# Predicted effects of sequence changes in a minibinder against GTP cyclohydrolase II

The target was GTP cyclohydrolase II from Peronosporaceae, an enzyme of riboflavin biosynthesis. All structures and binding effects below were computed; nothing was measured.

Target sequence: MTQLQKSKKTVADIAQATFKHVPVLDANAPGLTCLGDQVTTTFVAETALPTDGGMFRVRAYRSVGSLRESEPIAMITGDVRGKRNVPVRVHDQCFTSEVFGSLKCDCREQLDYAKAYTKQHGGVVIYMPQEGRGIGLANKIMAYSMQERGLDTVDANRVLGFKDDYRSYEPVPAILKDLGVQADCLW

Starting binder sequence: MVKEFAAVIIKRDGRYSFILNYDLVNKKGKELGPFLYFSDSVPSEEEARQEMTRAAVEIERENQ

The predicted pose of the binder on its target:
């Protein structure tokens, strides 16, 4: 008779099994490049911004590197300075969803949830102005036009001469450091 | 509700820390996007893996 007992796992047992094979990266290894070293990110200004989801600190940055310039924004709720275990949402701009109400993606709903989540728990939403996976809004609209002719997203970018993804996240460590969020893994 | 975790351990100057990326979903299964959790550093890889497990359990409890 075959024994059919299946082990029941707690949430902790499942998480531990998942993490047994997590890779270890040596931050000091020769050849390892820290993405944050490719740009200079500077605080510009902060304001208290009333929104339909409540009051947020909104902190603006200018990020300049040899390959790109951007103006990422941090939306902060609660006291994050010197805190550990701070929830961080890195959110890429999606103008068509967030402003025009496009139904082609759920980026606005994801942003709204991240704002609510940080309101409940404290935390940071880092808004990265990387429209269209880094190709910009006009090129994003051109890609949509090609998709109406039967091309998928990858094929549309190929026809337009773009790679699949131009996004960059080099400013994130500098922003978290400026906010005083404890993140030893980043510095 | 947590859909999944992704993780990496960072070794720096003889100490270990980790990053968790956790994906949230609502009760209808709609993806709500990922969040990041950044750890303290600890003296050993095994302790980092133990702390990572504790953090994941806490995150799931907070997001039932």
């Amino acid at each position: 008779m075959t024994q059919l007992q299946k082990s029941k796992k707690t949430v902790a047992d499942i998480a531990q099994a998942t993490f047994k094979h997590v890779p270890v990266l040596d931050a000091n290894a020769p050849g390892l490049t820290c993405l944050g070293d490719q740009v200079t990110t500077t605080f510009v200004a902060e304001t208290a911004l009333p929104t339909d989801g409540g009051m947020f600190r909104v902190r603006a940055y200018r990020s300049v590197g040899s390959l790109r310039e951007s103006e990422p924004i941090a939306m902060i709720t609660g006291d994050v300075r010197g805190k550990r275990n701070v929830p961080v949402r890195v959110h890429d701009q999606c103008f068509t969803s967030e402003v025009f109400g496009s139904l082609k993606c759920d980026c606005r709903e994801q942003l709204d949830y991240a704002k609510a989540y940080t309101k409940q728990h404290g935390g940071v939403v880092i808004y990265m102005p990387q429209e269209g996976r880094g190709i910009g809004l006009a090129n994003k609209i051109m890609a949509y036009s090609m998709q109406e002719r039967g091309l998928d997203t990858v094929d549309a970018n190929r026809v337009l001469g773009f790679k699949d993804d131009y996004r960059s996240y080099e400013p994130v460590p500098a922003i978290l450091k400026d906010l005083g969020v404890q993140a030893d893994c980043l510095w | 509700m947590v859909k999944e975790f992704a993780a990496v351990i960072i070794k720096r100057d003889g100490r270990y820390s980790f990053i968790l990326n956790y994906d949230l979903v609502n009760k209808k299964g709609k993806e709500l996007g990922p969040f990041l959790y950044f750890s303290d550093s600890v003296p050993s890889e095994e302790e980092a893996r133990q702390e990572m497990t504790r953090a994941a359990v806490e995150i799931e409890r907070e997001n039932q």

In the starting model, binder strand 1 (F5 to R12) paired through its backbone with target P23, L25 and A27, and strand 3 (L32 to F38) with target V88 and R89. Binder helix 1 lay over target F19 and V22. Target Y113, A114 and Y117 formed an aromatic-rich patch, and target D184 to W187 a C-terminal edge. Each candidate was compared with the parent sequence, which was replaced only when predicted binding improved.

## 1. Candidate L36W

The change was at L36 in binder strand 3, whose backbone hydrogen-bonded with the backbone of target V88. Predicted binding was essentially unchanged, and the parent sequence was kept. W36 retained that backbone pairing and added contacts with target L4, V88 and V90. Nearby, binder D40 exchanged its salt bridge with target R84 for hydrogen bonds to the backbone of A183 and D184. The added nonpolar contact may have been offset by these shifts.

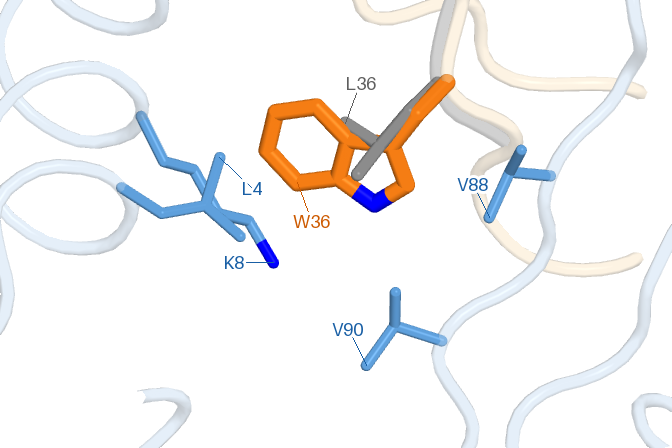
Close-up of L36W, with the old side chain gray, the new one orange, and target residues L4, K8, V88 and V90 blue. Only one of the repeated predictions is pictured each time, with dashes for its possible hydrogen bonds; the description keeps to bonds found in a majority of the models.

## 2. Candidate Y37M

Y37, also in binder strand 3, touched target N85 and hydrogen-bonded to it. Replacing it with methionine was computed to be favorable, and Y37M was carried forward. M37 still lay against target N85 but without the hydrogen bond, and the salt bridge between binder D40 and target R84 was lost. A flexible, nonpolar side chain may suit this loop better than a bulky aromatic one.

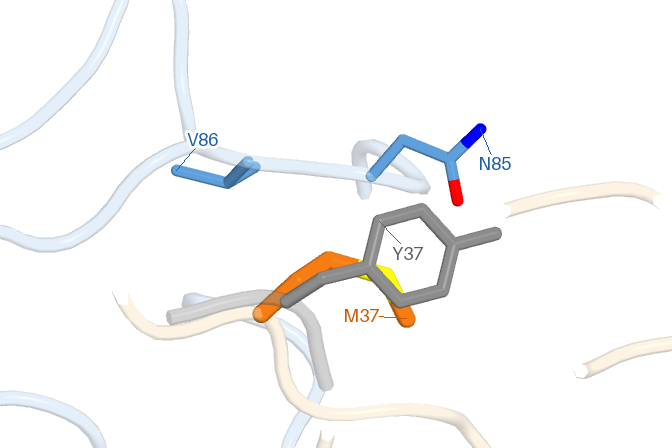
Close-up of Y37M near target residues N85 and V86.

## 3. Candidate P34S

The backbone of P34, in binder strand 3, hydrogen-bonded to target R89. The change to serine was predicted to boost binding, and P34S joined Y37M in the parent sequence. S34 kept the same backbone hydrogen bond, so the contacts do not explain the gain. Serine's smaller, more polar side chain may simply be better tolerated here.

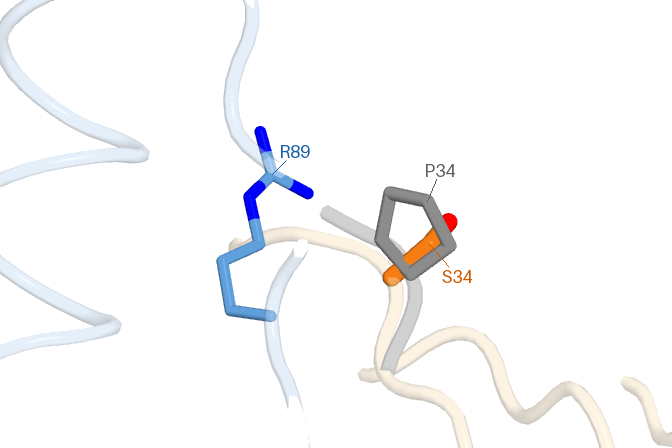
Close-up of P34S near target residue R89.

## 4. Candidate F35Q and R49Y

Two changes were made together. F35 in binder strand 3 lay against target R89, Y113, A114 and Y117, while the side chain of R49 in helix 1 hydrogen-bonded to the backbone of target F19, K20 and V22. The predicted effect was strongly negative, and the parent sequence stood. The model no longer placed the binder reliably, so no new contacts can be read. Loss of an aromatic side chain from an aromatic patch is a plausible cause, but the two changes were not separated.

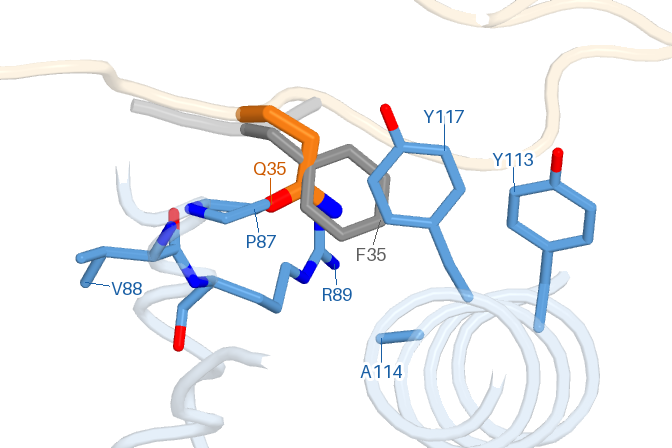
Close-up of F35Q, laid onto the earlier design's pose, near target residues P87, V88, R89, Y113, A114 and Y117.

## 5. Candidate L32F and G33A

L32 in binder strand 3 touched target Y113, and neighboring G33 made only marginal contact with target R89 and Q110. With both changed, the modelled interaction got weaker, and neither change was kept. A33 gained contact with target R89, Y113 and A114, but F32 made only slight contact with D106, Q110 and Y113. Binder F35 moved off target Y113 and toward P87 and V88. The added bulk may have displaced it, though the share of each change is unknown.

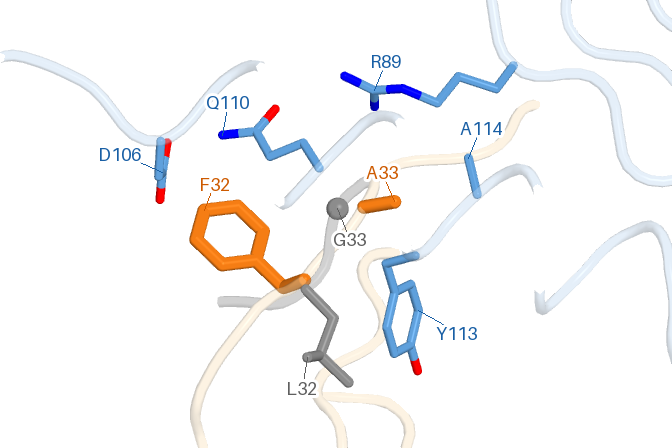
Close-up of G33A and L32F near target residues R89, D106, Q110, Y113 and A114.

## 6. Candidate E31D

E31, in the binder loop before strand 3, sat at the margin of target Q110. Its replacement by aspartate was computed to be neutral, leaving the parent sequence as it was. D31 formed a hydrogen bond to target Q110. Both residues carry the same charge, and one more polar contact there apparently added little.

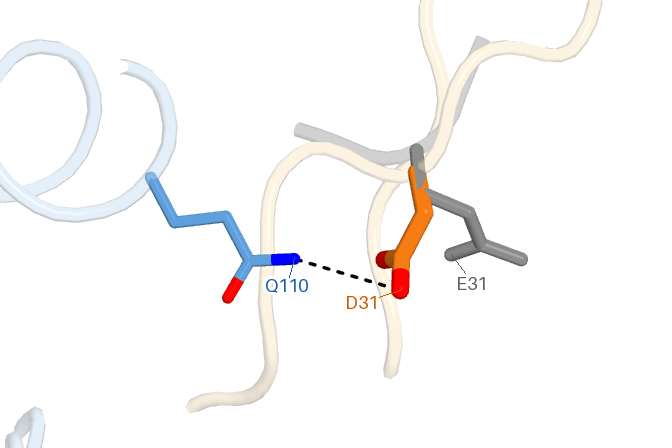
Close-up of E31D near target residue Q110.

## 7. Candidate R54A and I59V

Both changes were in binder helix 1, at positions with no steady contact with the target. Together they were predicted to boost binding, and both were carried forward. A54 and V59 made no steady contact either. Elsewhere, binder Y22 reached target Y117, M37 reached P87, and D40 added a hydrogen bond to the backbone of A183, while R49 lost one to the backbone of F19. Any benefit was therefore indirect, and it cannot be assigned to either change.

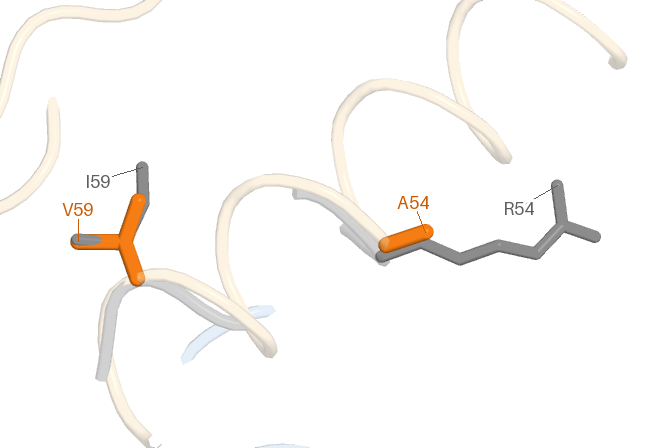
Close-up of R54A and I59V, where no target residue is close enough to be drawn.

## 8. Candidate M37Y

This change restored the starting tyrosine at position 37, where M37 touched target N85 and P87. Predicted binding was much weaker, and methionine stayed. Y37 kept contact with target N85 but not P87. Binder Y22 left target Y117, and D40 lost its hydrogen bonds to the backbone of A183 and D184. As before, a flexible nonpolar side chain seemed to suit this loop better than a bulky aromatic one.

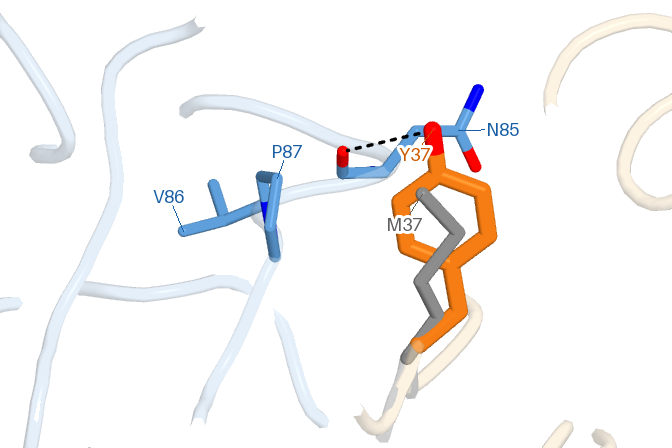
Close-up of M37Y near target residues N85, V86 and P87.

## 9. Candidate F18I and D40E

F18 in binder strand 2 made marginal contact with target N85 and C185. D40, in the loop after strand 3, touched target Q182 and D184 and hydrogen-bonded to the backbone of A183 and D184, despite lying close to D184's like charge. The paired change was computed to be unfavorable and was not kept. I18 grazed only target C185, E40 had just slight contact with R84 and Q182, and binder F38 lost C185. The longer acidic side chain may have fitted less well, but this pair leaves the cause open.

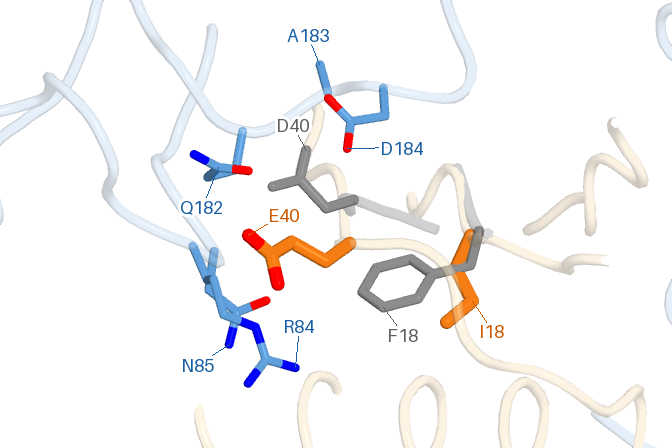
Close-up of D40E and F18I near target residues R84, N85, Q182, A183 and D184.

## 10. Candidate R12E and F35A

R12 in binder strand 1 lay against target A27 and W187, and its side chain hydrogen-bonded to the backbone of D184 and C185. F35 again covered target R89, Y113, A114 and Y117. Changing both was predicted to diminish binding severely, so the parent sequence remained. The binder's placement became unreliable, and no new contacts can be described. Reversing a charge near acidic D184 and removing an aromatic ring could each have contributed.

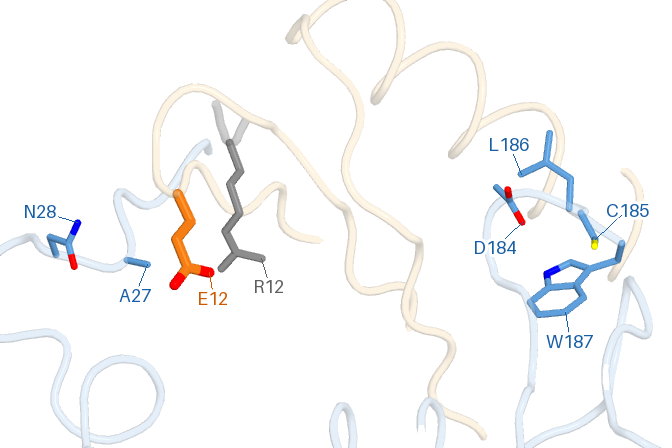
Close-up of R12E near target residues A27, N28, D184, C185, L186 and W187.

## 11. Candidate D40E

Here D40, with its contacts to target Q182, A183 and D184, was changed alone. The modelled interaction got weaker, and aspartate was retained. E40 touched only target Q182, while binder R12, S17 and F38 all lost contacts with C185. Because the charge was unchanged, the extra length of glutamate is the likelier problem. This change alone was enough to weaken predicted binding; the effect of F18I remained unresolved.

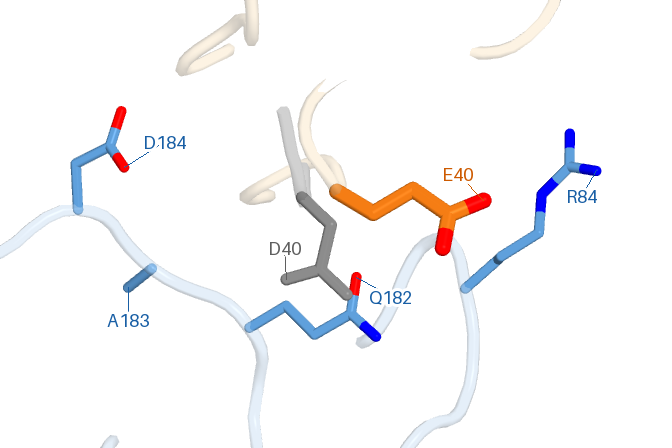
Close-up of D40E near target residues R84, Q182, A183 and D184.

## 12. Candidate M52L

M52 in binder helix 1 rested against target F19 and V22. Its change to leucine had no appreciable predicted effect, and the parent sequence was kept. L52 touched the same two residues, consistent with one nonpolar side chain standing in for another of similar size.

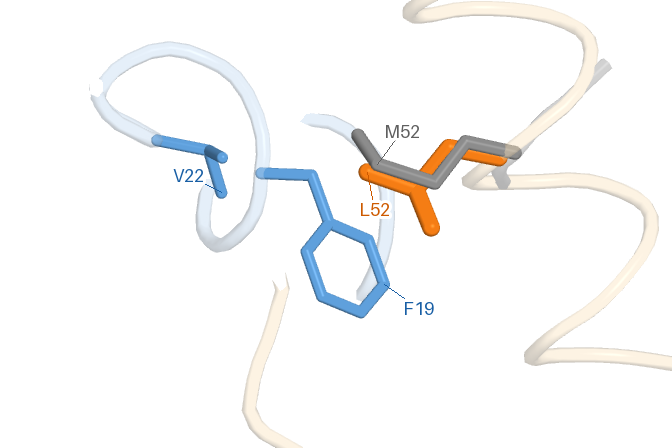
Close-up of M52L near target residues F19 and V22.

## 13. Candidate F38L

F38 in binder strand 3 contacted target V88, L176, A183, C185 and L186. With leucine there, the predicted effect was negative, and phenylalanine stayed. L38 kept target A183, C185 and L186 but lost V88 and L176; binder M37 also lost P87. The smaller side chain probably filled this nonpolar pocket less completely.

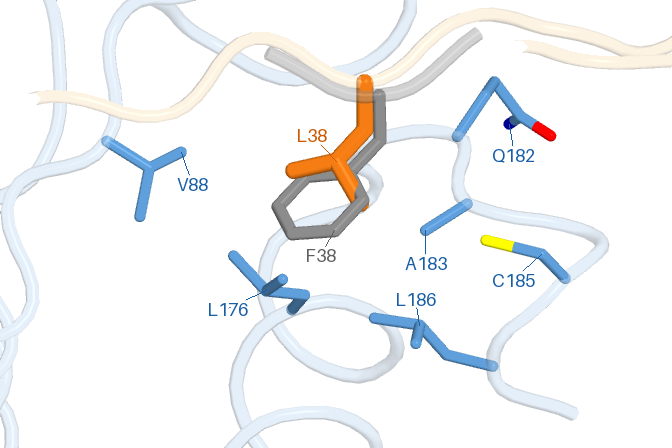
Close-up of F38L near target residues V88, L176, Q182, A183, C185 and L186.

## 14. Candidate L20F

L20 in binder strand 2 lay against target F19. Phenylalanine at this position was computed to be unfavorable, and leucine was retained. F20 had no steady contact with the target, and binder M37 lost P87, although R49 regained a hydrogen bond to the backbone of F19. The larger ring may not have fitted in the space leucine occupied.

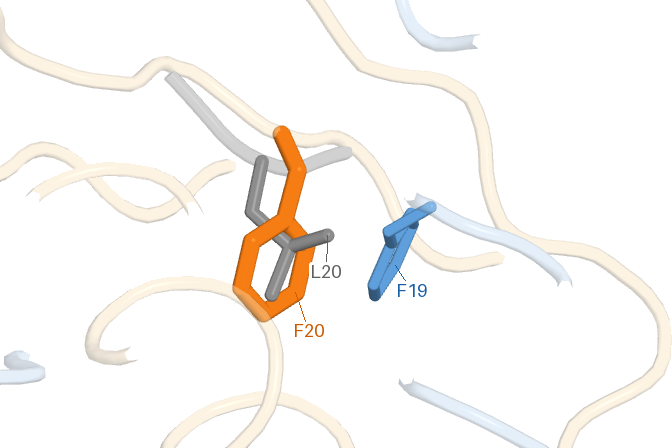
Close-up of L20F near target residue F19.

## 15. Candidate L24R

L24 in binder strand 2 touched target Y113 and Y117. Its change to arginine weakened predicted binding, and the parent sequence stood. R24 kept both contacts and gained a hydrogen bond to target Y113, but binder N63 lost its contact and hydrogen bond with Y117. A large charged side chain may have disturbed this mostly aromatic patch.

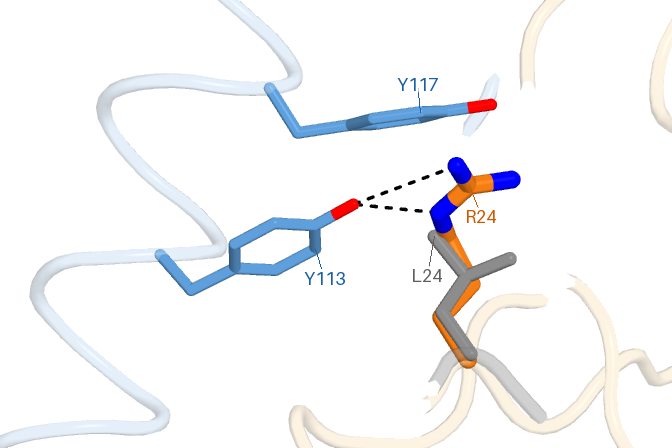
Close-up of L24R near target residues Y113 and Y117.

## Final sequence

The best design was the parent sequence carrying Y37M, P34S, R54A and I59V. Its predicted binding was much stronger than that of the starting sequence.

Final binder sequence: MVKEFAAVIIKRDGRYSFILNYDLVNKKGKELGSFLMFSDSVPSEEEARQEMTAAAVEVERENQ

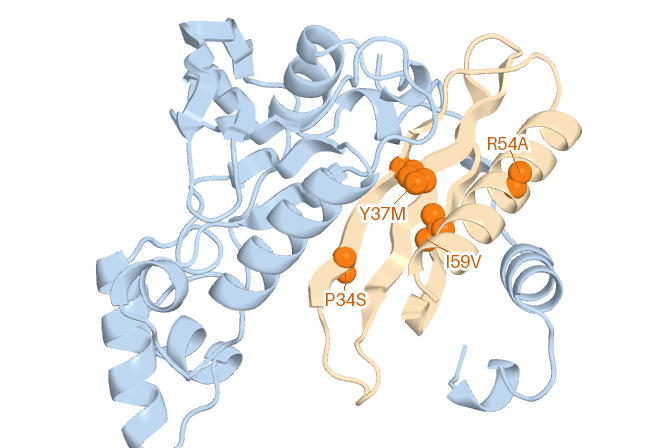
The whole final complex, with the target pale blue, the binder pale orange, and the side chains that differ from the start shown as orange spheres.

## What this target wants from a binder

The predictions favor a binder whose outer strands pair with the target backbone at P23 to A27 and at V88 to R89, with nonpolar side chains filling the spaces between. At binder position 38, phenylalanine was preferred to leucine beside target V88 and L176. Leucine was preferred to phenylalanine at 20, near target F19, and to arginine at 24, near Y113 and Y117. Nonpolar character mattered, but so did size.

Position 37 favored methionine over tyrosine in both directions tested, and position 34 favored serine over proline. At 40, aspartate suited the target's A183 and D184 backbone better than glutamate. Positions 31, 36 and 52 tolerated the single changes tried.

F35 and R12 probably matter, since both double changes that removed F35 were strongly unfavorable, one of them also reversing the charge at R12. Neither was tested alone. The gain from R54A with I59V likewise belongs to the pair. The predictions advise against oversized side chains in filled spaces, a longer acid at 40, and judging a change by its added contacts alone: W36, D31 and R24 all gained contacts without improving predicted binding.